# Mutations in a minibinder against septicolysin

The target is bacterial septicolysin, with this sequence: MKLAEALLLRADLNKKLASLRERINRNAIVQEGETPKEKVEDLLAEATSALEEQQKLVRTINTANESTRLADGRLLADVLALRDTLIARHSLLTATIAATHKDVDRYSQREIKWIAQIDVANLQKQADDLSRKIREVNVTVQAANWQIEI

The starting minibinder: MRFRDLSPAEQEEAIAFNLRLAAIPAEERRRSGGVSRLLARDAPDLYRRLRARLADLSPEEFEEALEAFFLPPQ

A model of the two together, with the target as the first chain:
């Protein structure tokens, strides 16, 4: 099984568990004289089995992330951490740039101007460079996910 | 929808599309109309088959299903 397939199976288990929790909520109590559409005991048994399957799958995914080296020698877990940091830095820069924008109050006659405290053009260039690096890392990670056997 | 439910040819198309999708920033993906429109553009045969298999889904539900399928968290 490819690592990418394991990630997809984990997503399927998350969806299954969300559905089971909702079905349990709908059937946990009924009005006097009524019968629930599904037995909560059966739903709990199914959910417990799905949680056990998820535990094994998460352990397998984590082991693969921590034990796999890419062709350039970097550990997959380290590349994933780098990707998260690049995304966070990009978000920080774009939020900083957005913070320099002020709505003009059409009914205000204030003559005091707002002055940006950062070089917006330079930060935009840095954000664009981060976007490129994020794309490159995403392609690398996805290629690895489809190559790694677990 | 599971990857294992796809034919071998559909699996190959899905992998190729997923690799191309990884190169597209999230903002650009949204401006392009989401995963469904990118799939229709770049893998039209796969799009048609998946749309038909999931014909009971609304356009929004279909987009969510494709996002979950092609963009699972690590």

All structures and changes in binding described here are predictions, not measurements.

## P25F + F69H

Variant P25F + F69H has lower predicted affinity than the starting design, which remains the baseline. Originally, the binder's loop residue P25 rests against target R135, and its helical F69 only grazes target L8. The variant cannot be placed on the target with confidence, so its contacts and the cause of the decline are uncertain.

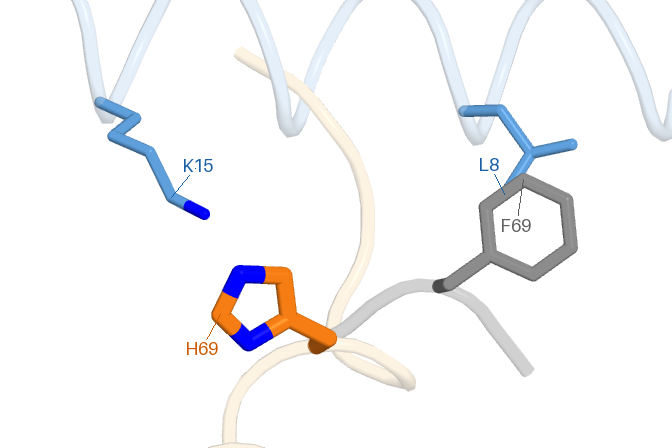
F69H, overlaid on the earlier design's pose near target L8 and K15, with the old side chain gray, the new one orange and target residues blue. In every panel, a dashed line is a polar contact in that particular model; the description keeps to bonds found in a majority of the models.

## L19I + P72I + Q74N

The binder bearing L19I + P72I + Q74N is predicted to far outperform the baseline, and replaces it. In the binder's first helix, I19 keeps the leucine's contacts with target Q142 and A143 and adds W146. In its tail, I72 still lies against target L7 and L8, but also reaches W146 and forms a backbone hydrogen bond with Q142. The terminal N74 retains hydrogen bonds to target N65 and N145, adds packing on L7, and switches its backbone bond from R10 to R83.

Fuller nonpolar coverage of the target's tryptophan is a plausible source of the gain, though no mutation can be credited alone.

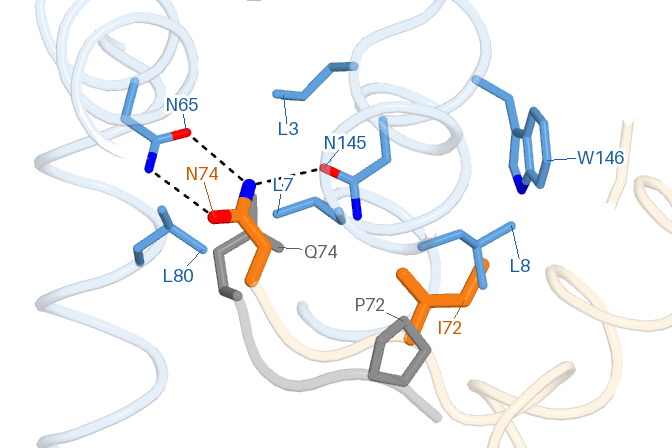
Q74N and P72I with target L3, L7, L8, N65, L80, N145 and W146.

## F3L + N18Q

As a variant of the baseline, F3L + N18Q is a weaker predicted binder and is set aside. Near the binder's N-terminus, L3 touches target E5 and W146 as the phenylalanine does. In the first helix, Q18 preserves the hydrogen bond to target W146 and adds one to Q142. The contacts do not explain the decline, although leucine may cover the tryptophan less well than an aromatic ring.

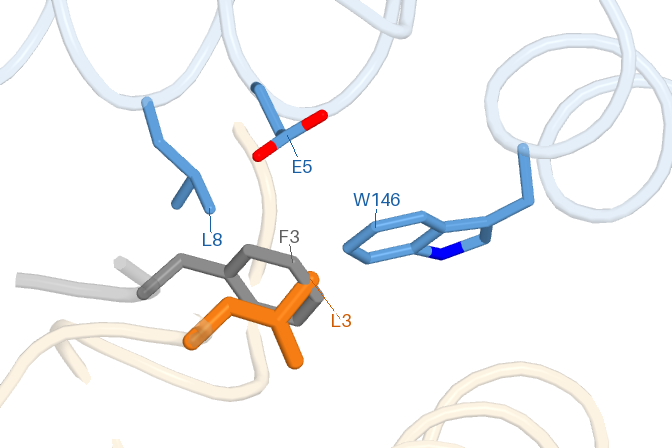
F3L with target E5, L8 and W146.

## A23G + N74Q

Under A23G + N74Q, predicted affinity moves upward, and this candidate becomes the baseline. Binder position 23, in the first helix, only brushes target R135 and V139 with either residue. The restored Q74 keeps target L80 and N145 as partners, loses L7 and N65, and returns its backbone bond from R83 to R10. Elsewhere, binder R4 gains a salt bridge with target E5, while binder I72 loses its bond to Q142.

The benefit may come from a small shift of the whole binder. The reversal also suggests that asparagine at 74 is not essential to the earlier gain.

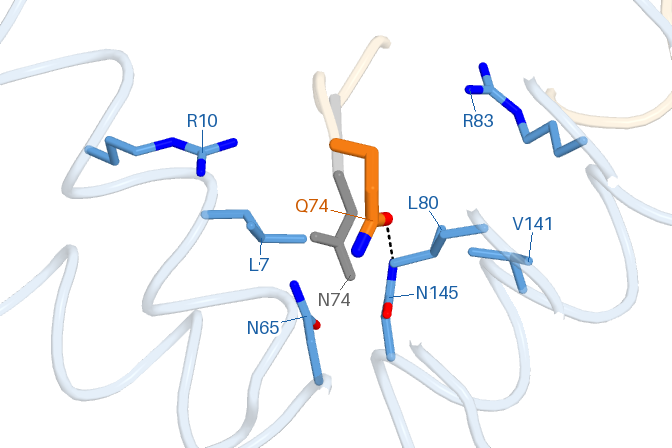
N74Q with target L7, R10, N65, L80, R83, V141 and N145.

## G23V + P73I

Upon G23V + P73I, the complex is predicted to form far less readily, and the baseline stands. Binder V23 now presses on target V139, while neighboring A22 loses contact with target Q142. In the tail, I73 keeps the backbone bond to target R10 but lacks the proline's packing on A11. New hydrogen bonds from binder N18 and I72 to target Q142 do not compensate. A branched side chain at 23 may crowd the helix against the target, and removing proline may loosen the tail.

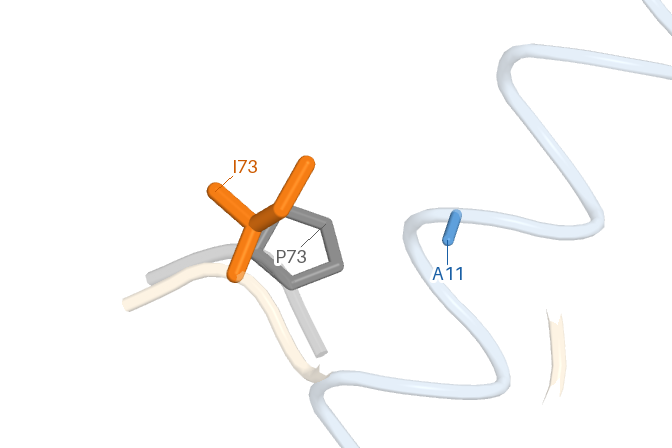
P73I beside target A11.

## R4L + I15V

Variant R4L + I15V has lower predicted affinity than the baseline and is dropped. Leucine at binder loop position 4 cannot form the salt bridge with target E5 and scarcely reaches it. In the first helix, V15 still meets target W146, but with one carbon fewer, and binder A22 loses target V139. Either the missing charge pair or thinner packing could be responsible.

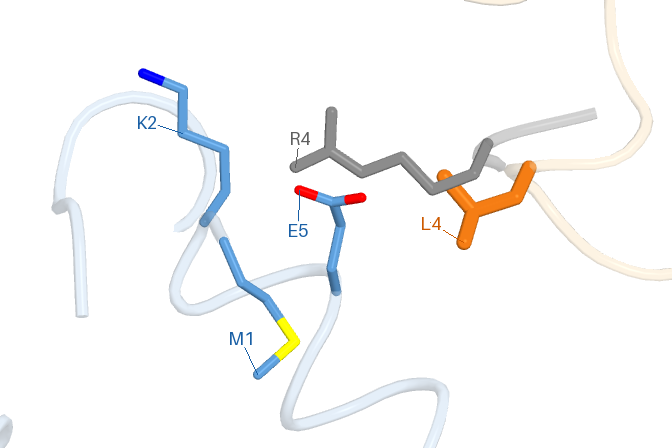
R4L with target M1, K2 and E5.

## N18A + E63D

The binder bearing N18A + E63D is predicted to perform like the baseline, which is retained. A18 still packs against target Q142 and W146 but cannot make the asparagine's hydrogen bond to W146. Binder position 63, in the fifth helix, has no lasting target contact either way. The lost bond appears dispensable, although new contacts may offset it: binder F69 settles on target L8, and the backbone of binder F70 bonds to target Q142.

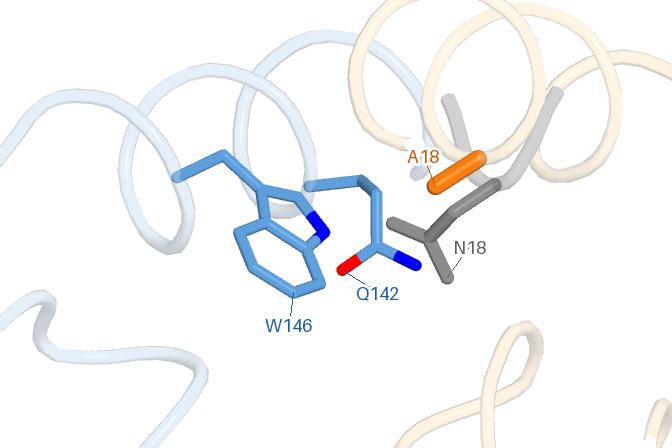
N18A with target Q142 and W146.

## R4E + P25N + I72L

As a variant of the baseline, R4E + P25N + I72L is expected to bind more weakly and is not kept. Binder E4 carries the same charge as target E5, and the salt bridge disappears. N25 only skims target R135, where proline packs. L72 holds target L8 but releases L7 and W146, suggesting that branching farther from the backbone fits this site differently. Each mutation removes an interaction, so the cost cannot be apportioned.

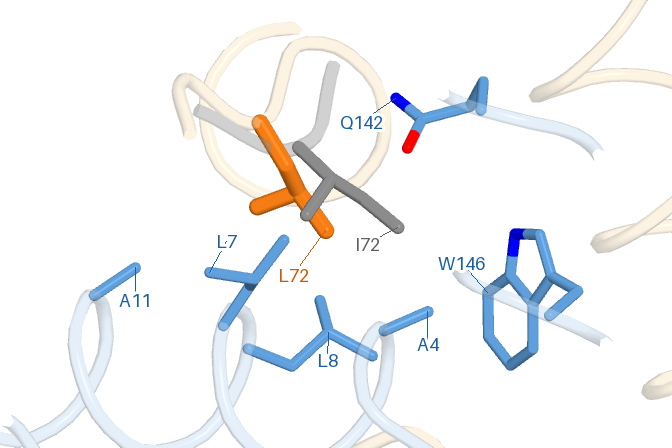
I72L with target A4, L7, L8, A11, Q142 and W146.

## N18H + A68I + F69M

Under N18H + A68I + F69M, predicted affinity moves downward, leaving the baseline unchanged. Binder H18 lies against target W146 but loses the hydrogen bond to it and the packing on Q142. In the fifth helix, I68 packs on target K15, which alanine hardly reaches, while M69 stays at the fringe of target L8. Binder R2 gains a salt bridge to target D12 as binder R4 loses its bridge to E5. Since A18 also lacks the W146 bond without evident penalty, bulk at 18 or the other changes are likelier causes.

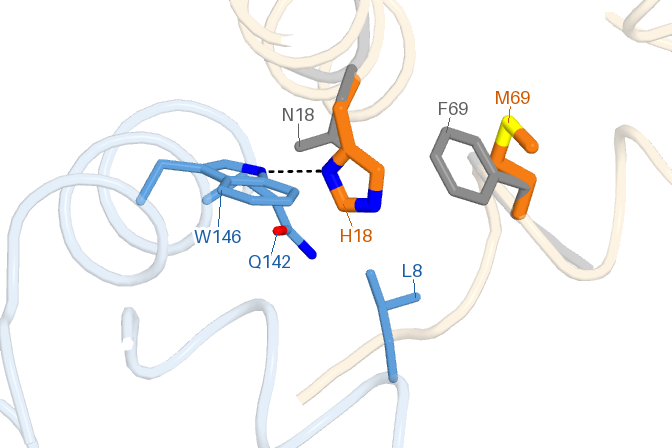
N18H and F69M with target L8, Q142 and W146.

## I15M + P73M

Upon I15M + P73M, the complex is predicted to form less readily, and the candidate is discarded. Binder M15 still packs on target W146. M73 keeps the backbone bond to target R10 but loses A11, and binder I72 regains its bond to target Q142. Flexible methionines replace two conformationally restricted residues, which may raise the cost of ordering the interface.

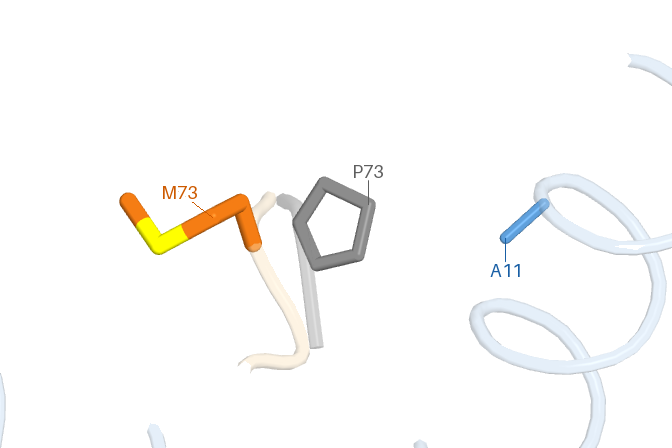
P73M beside target A11.

## F3W + I19S + F69K

Variant F3W + I19S + F69K has far lower predicted affinity than the baseline and is rejected. No reliable bound arrangement emerges, so only the old contacts can be described: binder F3 against target E5 and W146, binder I19 against target Q142, A143 and W146, and binder F69 at the edge of target L8. Serine and lysine remove hydrophobic surface, which could disturb the interface or the binder's own fold.

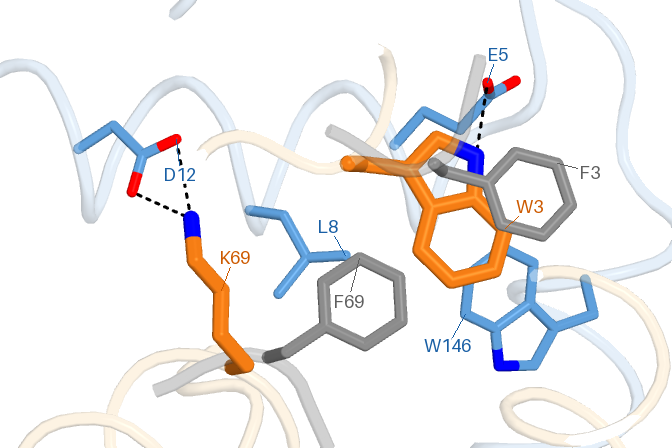
F3W and F69K with target E5, L8, D12 and W146.

## R4Q + I15M

The binder bearing R4Q + I15M is predicted to underperform the baseline, which stays. Neutral Q4 makes no persistent target contact, forfeiting the bridge to target E5. Binder M15 remains on target W146, while binder A22 loses target V139. The result resembles R4L + I15V and again leaves the two positions unseparated.

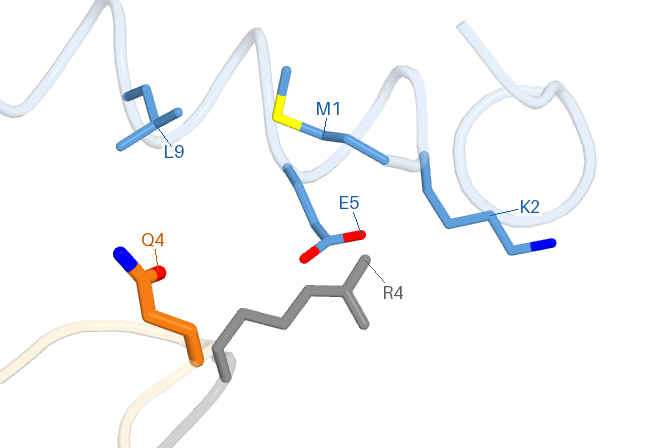
R4Q with target M1, K2, E5 and L9.

## P25V + P73K + Q74R

As a variant of the baseline, P25V + P73K + Q74R is predicted to be about equally effective and is not adopted. Binder V25 preserves packing on target R135. K73 keeps the backbone bond to target R10 but loses A11. R74 adds packing on target L7 and R83 and exchanges a hydrogen bond to N145 for one to N65, while bringing its positive charge near R83.

Gains and losses may cancel. Binder R4 also loses its salt bridge here, so neither that bridge nor proline at 73 seems indispensable.

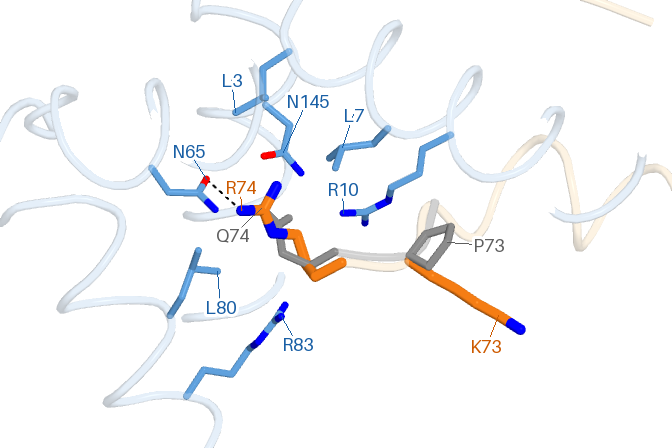
Q74R and P73K with target L3, L7, R10, N65, L80, R83 and N145.

## F3R + R4K

Under F3R + R4K, predicted affinity falls, and the baseline holds. Binder R3 keeps contact with target W146 but trades E5 for L8, placing a charged residue beside nonpolar groups. K4 is positive yet makes no stable contact, suggesting that pairing with target E5 depends on arginine's reach or geometry as well as its charge. Binder A22 again loses target V139.

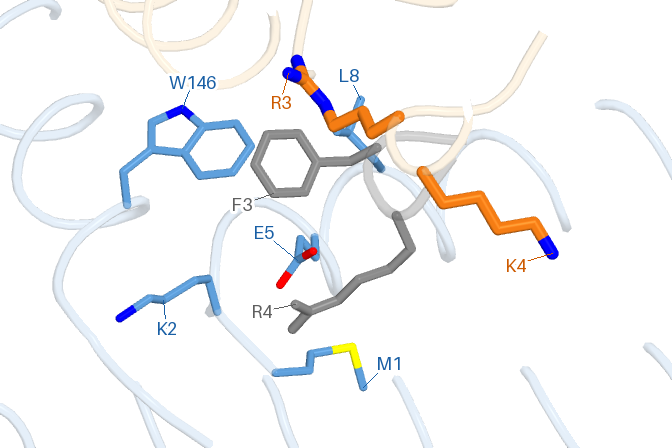
F3R and R4K with target M1, K2, E5, L8 and W146.

## N18S + L54N

Upon N18S + L54N, the complex is predicted to form more readily, making this the new baseline. Binder S18 keeps both packing and hydrogen bonding with target W146, and hydrogen-bonds to Q142 where asparagine only packs. Binder position 54, in the fourth helix, has no sustained target contact before or after. Binder A22 loses target V139, so that loss need not be harmful.

Q18 makes the same hydrogen bonds in a weaker candidate, so serine's small size may matter. An indirect contribution from L54N cannot be excluded.

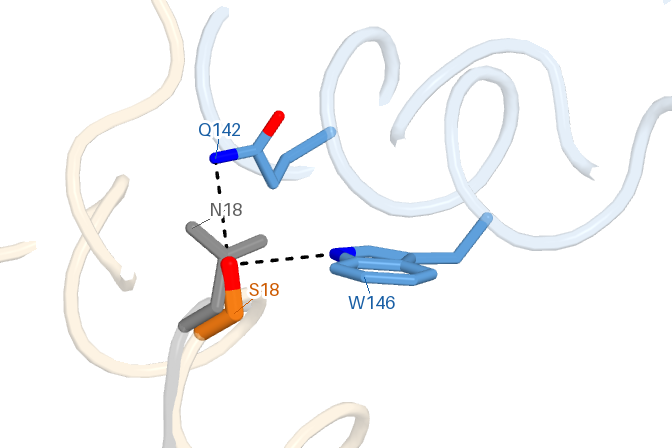
N18S with target Q142 and W146.

## F69Y + I72L

Variant F69Y + I72L has far lower predicted affinity than the baseline and is not carried forward. Binder Y69 packs on target L8, and L72 adds target A4 to the isoleucine's contacts with L7, L8, Q142 and W146. The backbones of binder F70 and L71 gain bonds to target Q142, while binder Q74 loses the backbone bond to target R83 that it makes in the current baseline. These contacts do not account for so large a decline, a reminder that more contact need not mean a better fit.

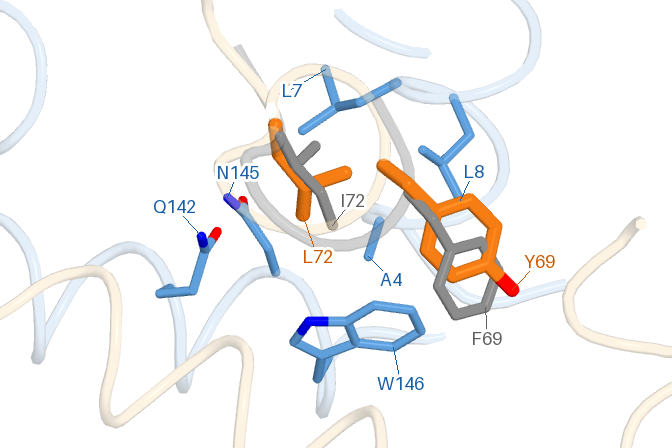
I72L and F69Y with target A4, L7, L8, Q142, N145 and W146.

## The resulting design

The best design carries N18S + L19I + A23G + L54N + P72I, with Q74 restored. It has a confidently modelled interface and far better predicted binding than the start.

Its sequence: MRFRDLSPAEQEEAIAFSIRLAGIPAEERRRSGGVSRLLARDAPDLYRRLRARNADLSPEEFEEALEAFFLIPQ

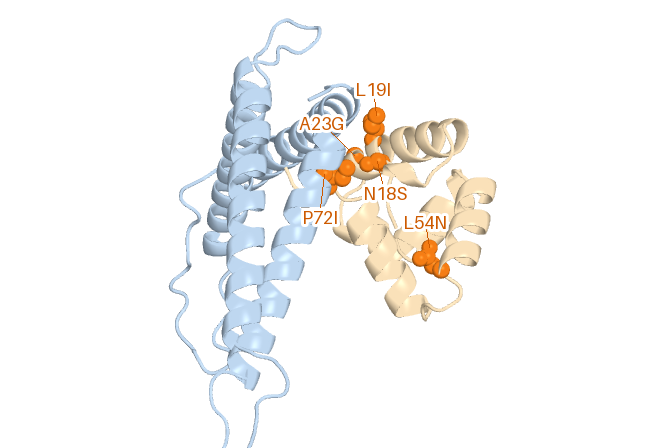
The whole final complex, with the target pale blue, the binder pale orange and side chains that differ from the start as orange spheres.

## What septicolysin asks of a binder

The predictions favor close, largely nonpolar packing around target W146, Q142, L7 and L8, supplied by phenylalanine at binder position 3 and isoleucines at 15, 19 and 72. Along the binder's first helix, they favor small residues: serine at 18 to hydrogen-bond with target Q142 and W146, alanine at 22 against target N138 and Q142, and glycine at 23.

At the edges, they favor binder R4 paired with target E5, and proline, or perhaps valine, at 25 against target R135. In the tail, binder P73 bonds through its backbone to target R10, while Q74 packs on target L7 and L80 and hydrogen-bonds to N65 and N145. Other long or polar residues can be tolerated at that terminus.

The predictions argue against bulk at binder positions 18 and 23, serine at 19, leucine at 72, and the tested replacements of F3, R4, I15 and the barely contacting F69. Because every candidate combines mutations, these preferences are inferences, firmest where several candidates agree.